# Mutating a nanobody against a DUF2000 protein

The target is a DUF2000 domain-containing protein from Alphaproteobacteria. Its site spans two helical stretches and nearby loops, mixing charged and nonpolar side chains.

Target sequence: MPDTTADKPTILIRDDLPTGVKANIGAVLGMSLGHLRPGFIGPDIKDAEGTRFPGITTMPIPVLGVSAERMGQVFEAAGDLPIRVPFTRTALEAKDYTAYQSRVGSESRHEILGLLLCGPRKAVSRLCGHLPLLR

Starting nanobody: QVQLVESGGGLVQAEGSLRLSCLVSGDISDYLIVGWYRQAPGKQREFVARIYFSGTKKYADSVRGRFTISKDNSKKTLYLQMGSLQPEDTAVYYCRLISDEIYWGQGTQVTVSS

Structure prediction before any mutation:
């Protein structure tokens, strides 16, 4: 019986981007994951003096580096995963979300800069388990 | 190096059937996706059917219900069973595989006469 709480999240980021852009893409895709899998967020806790620490992820989220060519291949091959969220150059360049919506709606080919995958551990590992951590 | 060799194409009457085969040779231990594409004269190459690593299958809307993709791991062969063929299905059909790289076969001609 499949258990979605055992799903493995992974973020892929193009290795040829500036560090600040890589960090931003990771943050943006992490927000999407938190929305799509709110159960990954743990409870609030308090330290020994009662200081509140709001919940963060209960799951490690590996962030892997990938080439431009391989990113496109993984995106295509991940088409049957329950979660496949691309971050494209259009998303990076658009002035606001309305412009982003308009440009994506008129495009059929996309340059993927970041990719959030989440699904069964075996499937995710097959797609990207050999990729190195992002540097 | 991976090589893909298609066979089974030919001339068939409308409403007929054909089964295409794609033999995968070379060192292939892990693939991500296998599938079929086609290119009619004067048109762009288009997606027909694929099998994801999970075993899930996907079809182009134009062939759904008429074509069936399958594979036989023991024979290292990908198949496309094409039924209810129409002249619009006339094209060169290509086998495609993604693993460490993208590999294409040389193509096999399917011609459907009216």

Numbering runs sequentially along each chain and follows no antibody scheme. All structures and outcomes here come from computation, not measurement. Each mutant changes the binder and is compared with the working design, the best so far.

## Leu32 to Phe, Ser99 to Pro

In CDR1, Leu32 rests against target Ala77, Arg126 and Leu127. In CDR3, the Ser99 backbone hydrogen-bonds to target Arg70. The mutant is computed to be strongly unfavorable, with no reliable pose. Phenylalanine may crowd the site, or proline may distort the loop.

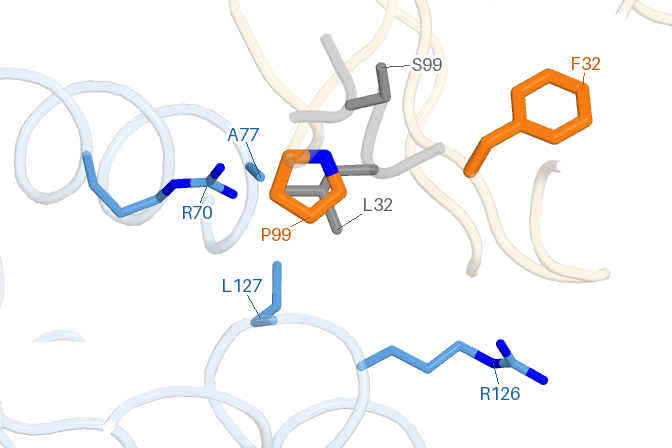
Ser99 to Pro and Leu32 to Phe (old side chains gray, new orange), with target Arg70, Ala77, Arg126 and Leu127 in blue. The close-ups each come from a single predicted structure, whose polar contacts are dashed; the discussion ignores those that don't recur across predictions.

## Ser29 to Thr, Ser99 to Thr

Ser29 in CDR1 grazes target Arg126, while Ser99 bonds through its backbone to target Arg70. This pair comes out behind in the prediction. It cannot be placed confidently, so contacts offer no explanation.

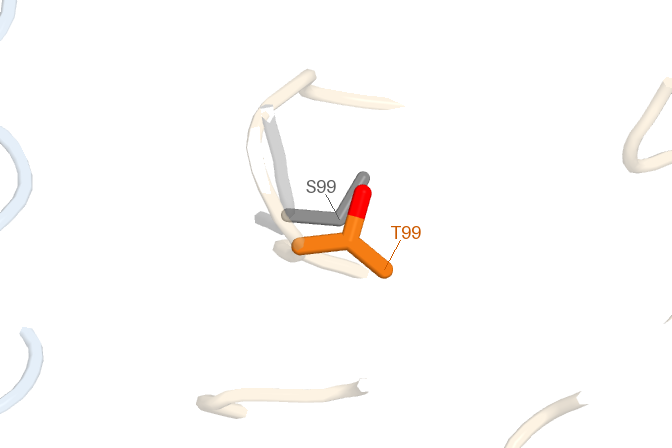
Ser99 to Thr, with no target residue near enough to draw.

## Tyr52 to His, Thr56 to Tyr

In CDR2, Tyr52 covers target Ala77, Gly79 and Asp80, and Thr56 hydrogen-bonds to that aspartate. The modelled interaction gets much weaker, and the pose becomes uncertain. Tyrosine may be too long to replace threonine's bond.

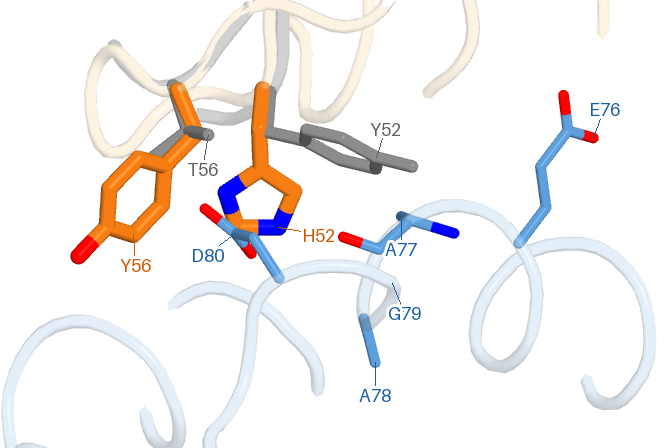
Tyr52 to His and Thr56 to Tyr, overlaid on the earlier pose near target Ala77, Gly79 and Asp80.

## Ser54 to Trp, Asp100 to Glu

Ser54 in CDR2 hydrogen-bonds to target Asp80, and Asp100 in CDR3 brushes target Arg70 and Gln73. The mutant falls far behind in the prediction, without a dependable pose. Trading a small hydroxyl for a bulky ring is a plausible cause.

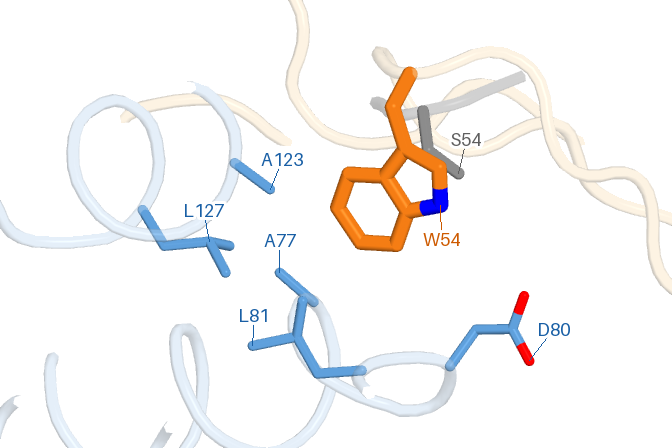
Ser54 to Trp among target Ala77, Asp80, Leu81, Ala123 and Leu127.

## Leu32 to Pro, Arg50 to Trp

Leu32 lies on target Ala77, Arg126 and Leu127, and Arg50 in CDR2 forms a salt bridge with target Glu76. The change is computed to be very unfavorable. No trustworthy pose emerges, perhaps because proline constrains CDR1 and tryptophan cannot pair charges.

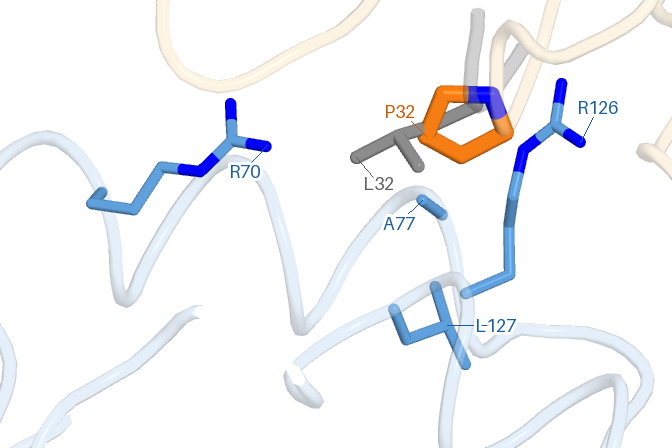
Leu32 to Pro, overlaid on the earlier pose near target Ala77, Arg126 and Leu127.

## Ile33 to His, Thr56 to Lys

Ile33 in CDR1 contacts target Glu76 and Ala77, while Thr56 bonds to target Asp80. The modelled interaction gets far weaker, leaving placement uncertain. Although lysine could attract aspartate, the site may need the original side chains' compact fit.

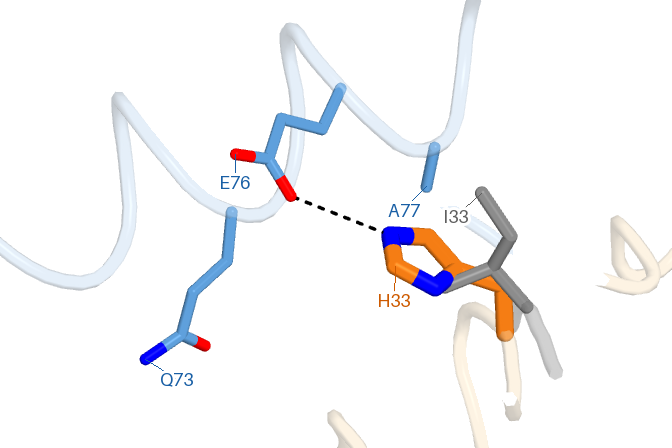
Ile33 to His beside target Gln73, Glu76 and Ala77.

## Val34 to Ile, Ser54 to Thr

Val34 in CDR1 has no consistent target contact, and Ser54 hydrogen-bonds to target Asp80. The mutant comes out ahead in the prediction and becomes the working design.

Thr54 keeps the bond and also rests against the aspartate, probably through its added methyl group. Ile34 still lacks steady contact but could act indirectly. Binder Phe53 gains target Leu127, while binder Leu32 and Ile98 lose packing against target Arg126 and Gln73, respectively.

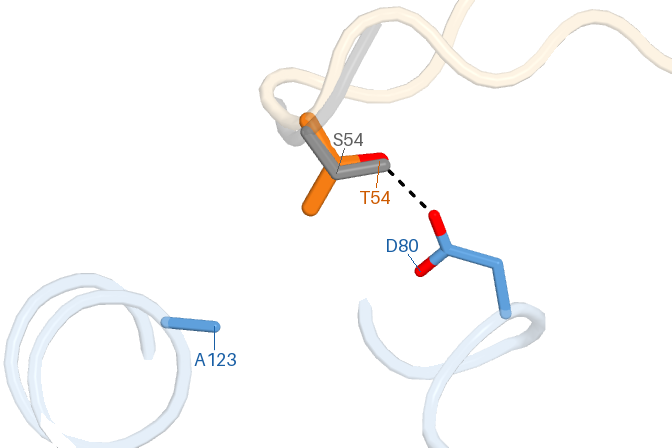
Ser54 to Thr with target Asp80 and Ala123.

## Tyr31 to Trp, Ile102 to Glu

The backbone of Tyr31 in CDR1 hydrogen-bonds to target Arg126, and Ile102 in CDR3 leans on target Gln73. The modelled interaction gets stronger, so both mutations are carried forward.

Trp31 keeps the backbone bond, while Glu102 sits near target Glu69, a like charge that should repel it. The benefit may lie elsewhere: binder Leu32 gains packing against target Arg126 and Leu127, and binder Gln44 bonds to target Arg109, although binder Thr54 loses its packing.

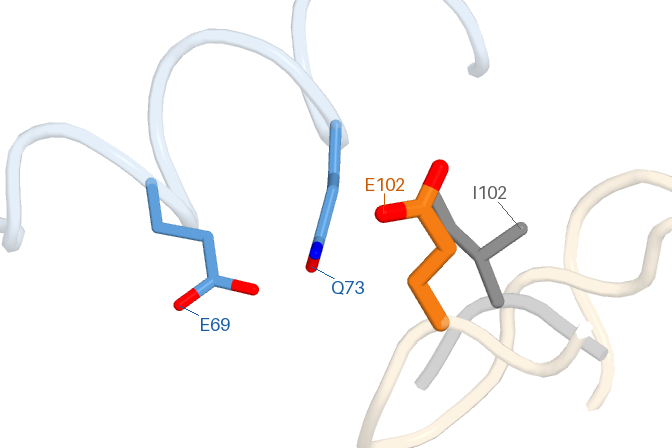
Ile102 to Glu with target Glu69 and Gln73.

## Ser29 to Ala, Glu101 to Asn

Ser29 skims target Arg126, and Glu101 in CDR3 skims target Arg70. The prediction is essentially unchanged, and the working design stays. Both replacements remain peripheral, with Asn101 also brushing target Gln73, which may explain the indifference.

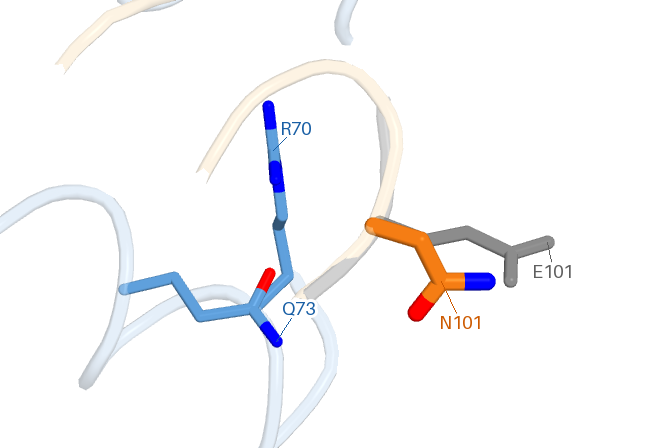
Glu101 to Asn near target Arg70 and Gln73.

## Ile98 to Leu, Ser99 to Glu

In CDR3, Ile98 lies against target Gln73, and Ser99 has its backbone bond to target Arg70. The pair is computed to be unfavorable. Leu98 keeps its contact, but Glu99 loses the bond and binder Leu32 slips off target Leu127. Such losses may outweigh a new salt bridge from binder Asp30 to target Arg126.

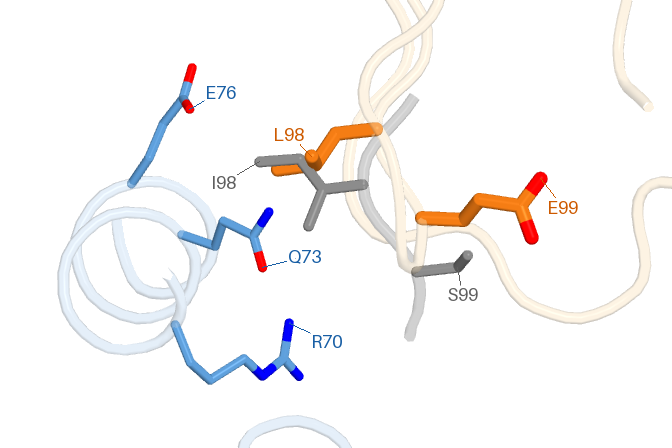
Ile98 to Leu and Ser99 to Glu with target Arg70, Gln73 and Glu76.

## Tyr52 to Leu, Phe53 to Trp

Tyr52 covers target Ala77, Gly79 and Asp80, while its neighbor Phe53 meets target Ala123, Arg126 and Leu127. Computed to be favorable, this mutant becomes the working design.

Leu52 shifts to target Glu76. Trp53 keeps the aromatic packing and adds a hydrogen bond to the target Ala77 backbone, using a ring NH that phenylalanine lacks. That bond plausibly helps, though it is not tested alone. Binder Thr54 regains its packing as Thr56 loses its own, and binder Tyr37 and Gln44 lose hydrogen bonds.

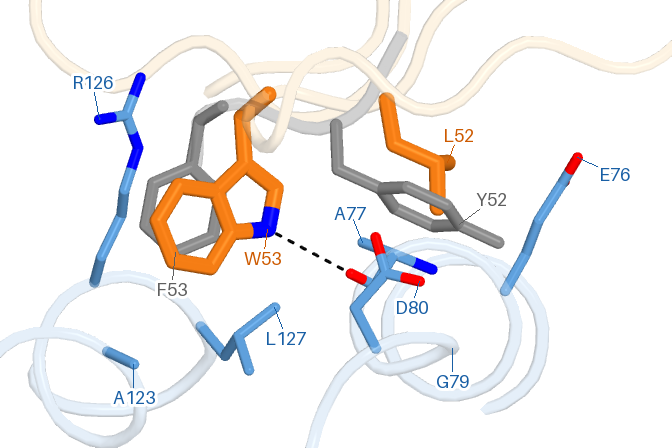
Phe53 to Trp and Tyr52 to Leu with target Glu76, Ala77, Asp80, Ala123, Arg126 and Leu127.

## Ile98 to Val, Asp100 to Arg

Ile98 contacts target Gln73, and Asp100 scarcely reaches target Arg70. The mutant comes out about level in the prediction and is not kept. Val98 holds its contact, Arg100 meets target His130, and binder Arg96 forms a salt bridge with target Glu76. Added contacts need not improve a design.

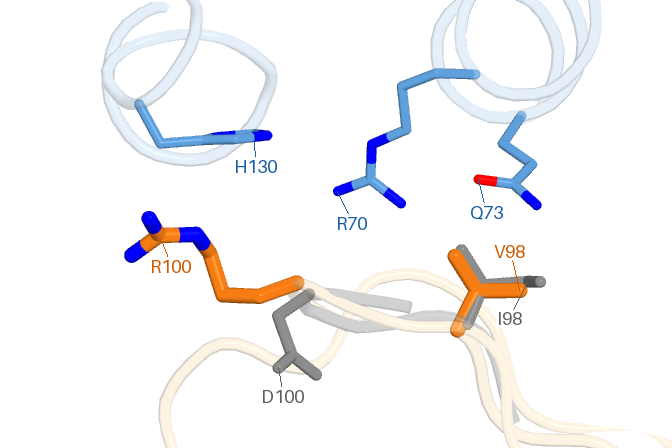
Ile98 to Val and Asp100 to Arg with target Arg70, Gln73 and His130.

## Leu32 to Asp, Thr56 to Asn

Leu32 nestles against target Ala77, Arg126 and Leu127, and Thr56 bonds to target Asp80. The modelled interaction gets much weaker, with no reliable pose. Burying a carboxylate against nonpolar groups is probably costly, even beside an arginine.

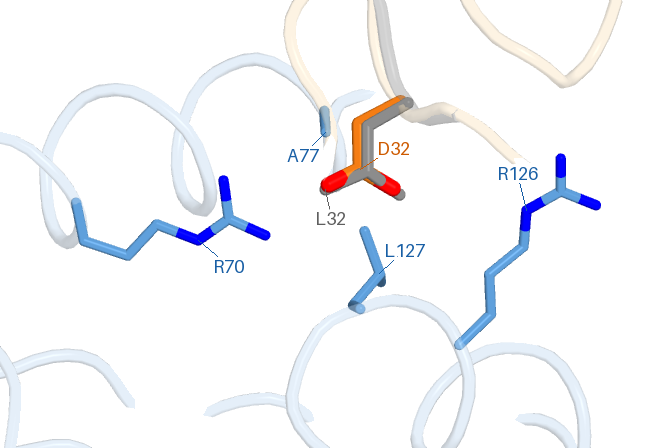
Leu32 to Asp, overlaid on the earlier pose near target Ala77, Arg126 and Leu127.

## Trp53 to Phe, Asp100 to Leu

Trp53 bonds to the target Ala77 backbone and covers target Ala123, Arg126 and Leu127, while Asp100 grazes target Arg70. The prediction puts this mutant behind. Phe53 keeps the packing without the bond, which suggests that the bond matters, but Leu100, now against target His130, could share the blame.

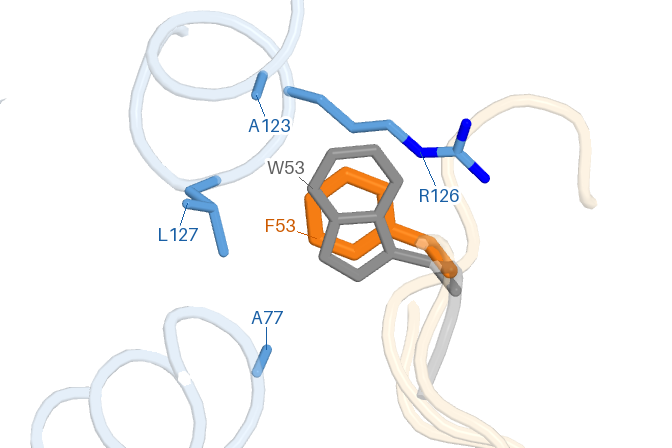
Trp53 to Phe among target Ala77, Ala123, Arg126 and Leu127.

## Arg96 to Tyr, Ile98 to Thr

Arg96 in CDR3 lightly touches target Gln73 and Glu76, and Ile98 rests on that glutamine. These mutations are computed to be highly unfavorable. Tyr96 makes no consistent contact, while Thr98 keeps its partner. Removing positive charge near target Glu76 may hurt, as may making position 98 polar.

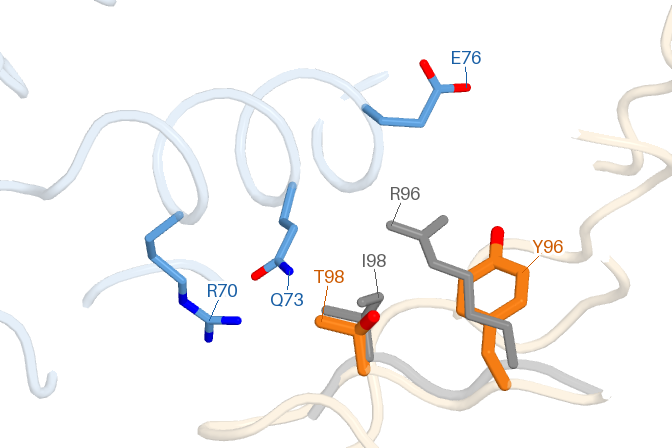
Ile98 to Thr and Arg96 to Tyr with target Arg70, Gln73 and Glu76.

## Ser29 to Asn, Asp100 to Tyr

Ser29 and Asp100 make glancing contact with target Arg126 and Arg70, respectively. The modelled interaction gets weaker. Asn29 stays peripheral and Tyr100 lies against target His130, so the contacts leave the loss unexplained.

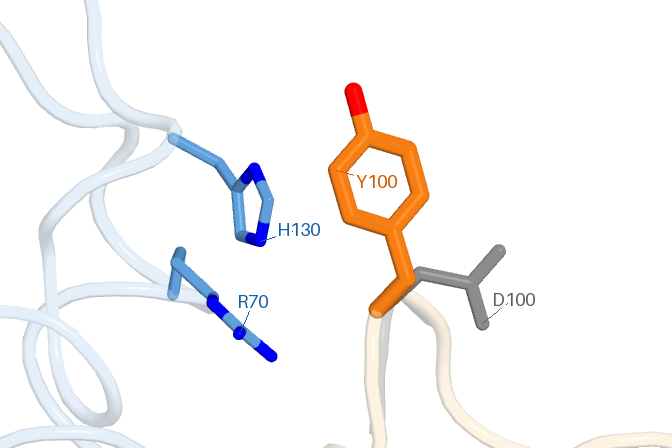
Asp100 to Tyr near target Arg70 and His130.

## Leu32 to Tyr, Glu101 to Lys

Leu32 sits on target Ala77, Arg126 and Leu127, and Glu101 brushes target Arg70. This mutant comes out behind in the prediction. Tyr32 keeps those contacts and bonds to the target Arg126 backbone, while Lys101 stays marginal. Target Glu76 gains a salt bridge with binder Arg96 but loses binder Arg50 and Leu52, so the larger ring may displace CDR2.

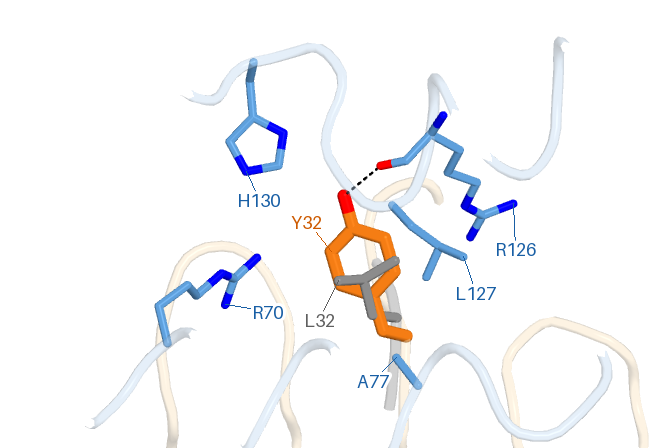
Leu32 to Tyr with target Ala77, Arg126, Leu127 and His130.

## Asp30 to Asn, Thr54 to Val

Asp30 in CDR1 skims target Arg126 and His130, while Thr54 both touches and hydrogen-bonds to target Asp80. The modelled interaction gets far weaker. Valine, shaped like threonine but lacking its hydroxyl, keeps only the packing. The missing bond is a likely cause, although Asn30 also removes a negative charge near target Arg126.

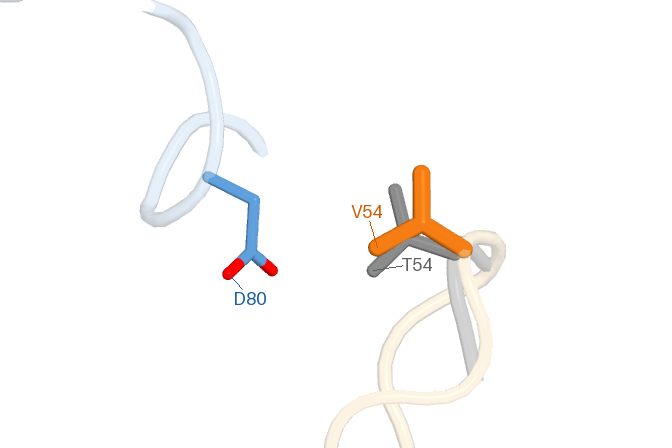
Thr54 to Val beside target Asp80.

## The resulting design and what the target wants

The best design comes out far ahead of the start in the prediction, with a confidently modelled interface. It carries Tyr31 to Trp, Val34 to Ile, Tyr52 to Leu, Phe53 to Trp, Ser54 to Thr and Ile102 to Glu.

Final sequence: QVQLVESGGGLVQAEGSLRLSCLVSGDISDWLIIGWYRQAPGKQREFVARILWTGTKKYADSVRGRFTISKDNSKKTLYLQMGSLQPEDTAVYYCRLISDEEYWGQGTQVTVSS

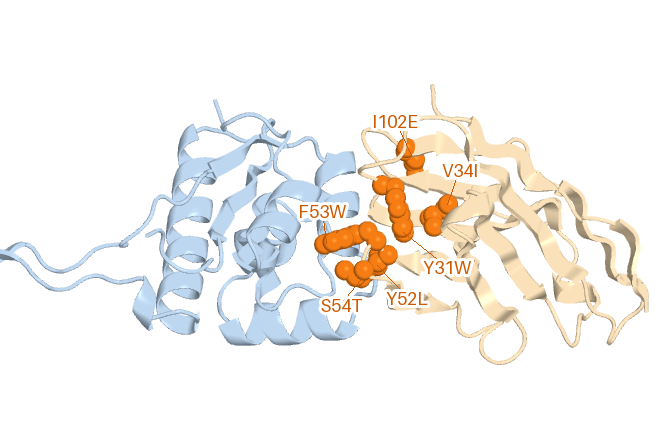
The final complex, with the target pale blue, the binder pale orange and side chains changed from the start as orange spheres.

The predictions favor a nonpolar center, with binder Leu32, Ile33 and Trp53 covering the patch around target Ala77 and Leu127, and the tryptophan also donating a hydrogen bond. Around it, they favor small hydroxyl side chains at binder positions 54 and 56 for target Asp80, and binder Arg50 and Arg96 near target Glu76. Aliphatic binder residues 52 and 98 add packing, while the backbones of 31 and 99 hold target Arg126 and Arg70.

Because mutations come in pairs, each preference is an inference. On that basis, the predictions favor avoiding rings or charge at binder position 32, bulk or hydroxyl loss at 54 and 56, aromatic replacements for Arg50 or Arg96, large nonpolar groups at 100, and substitutions for Ser99.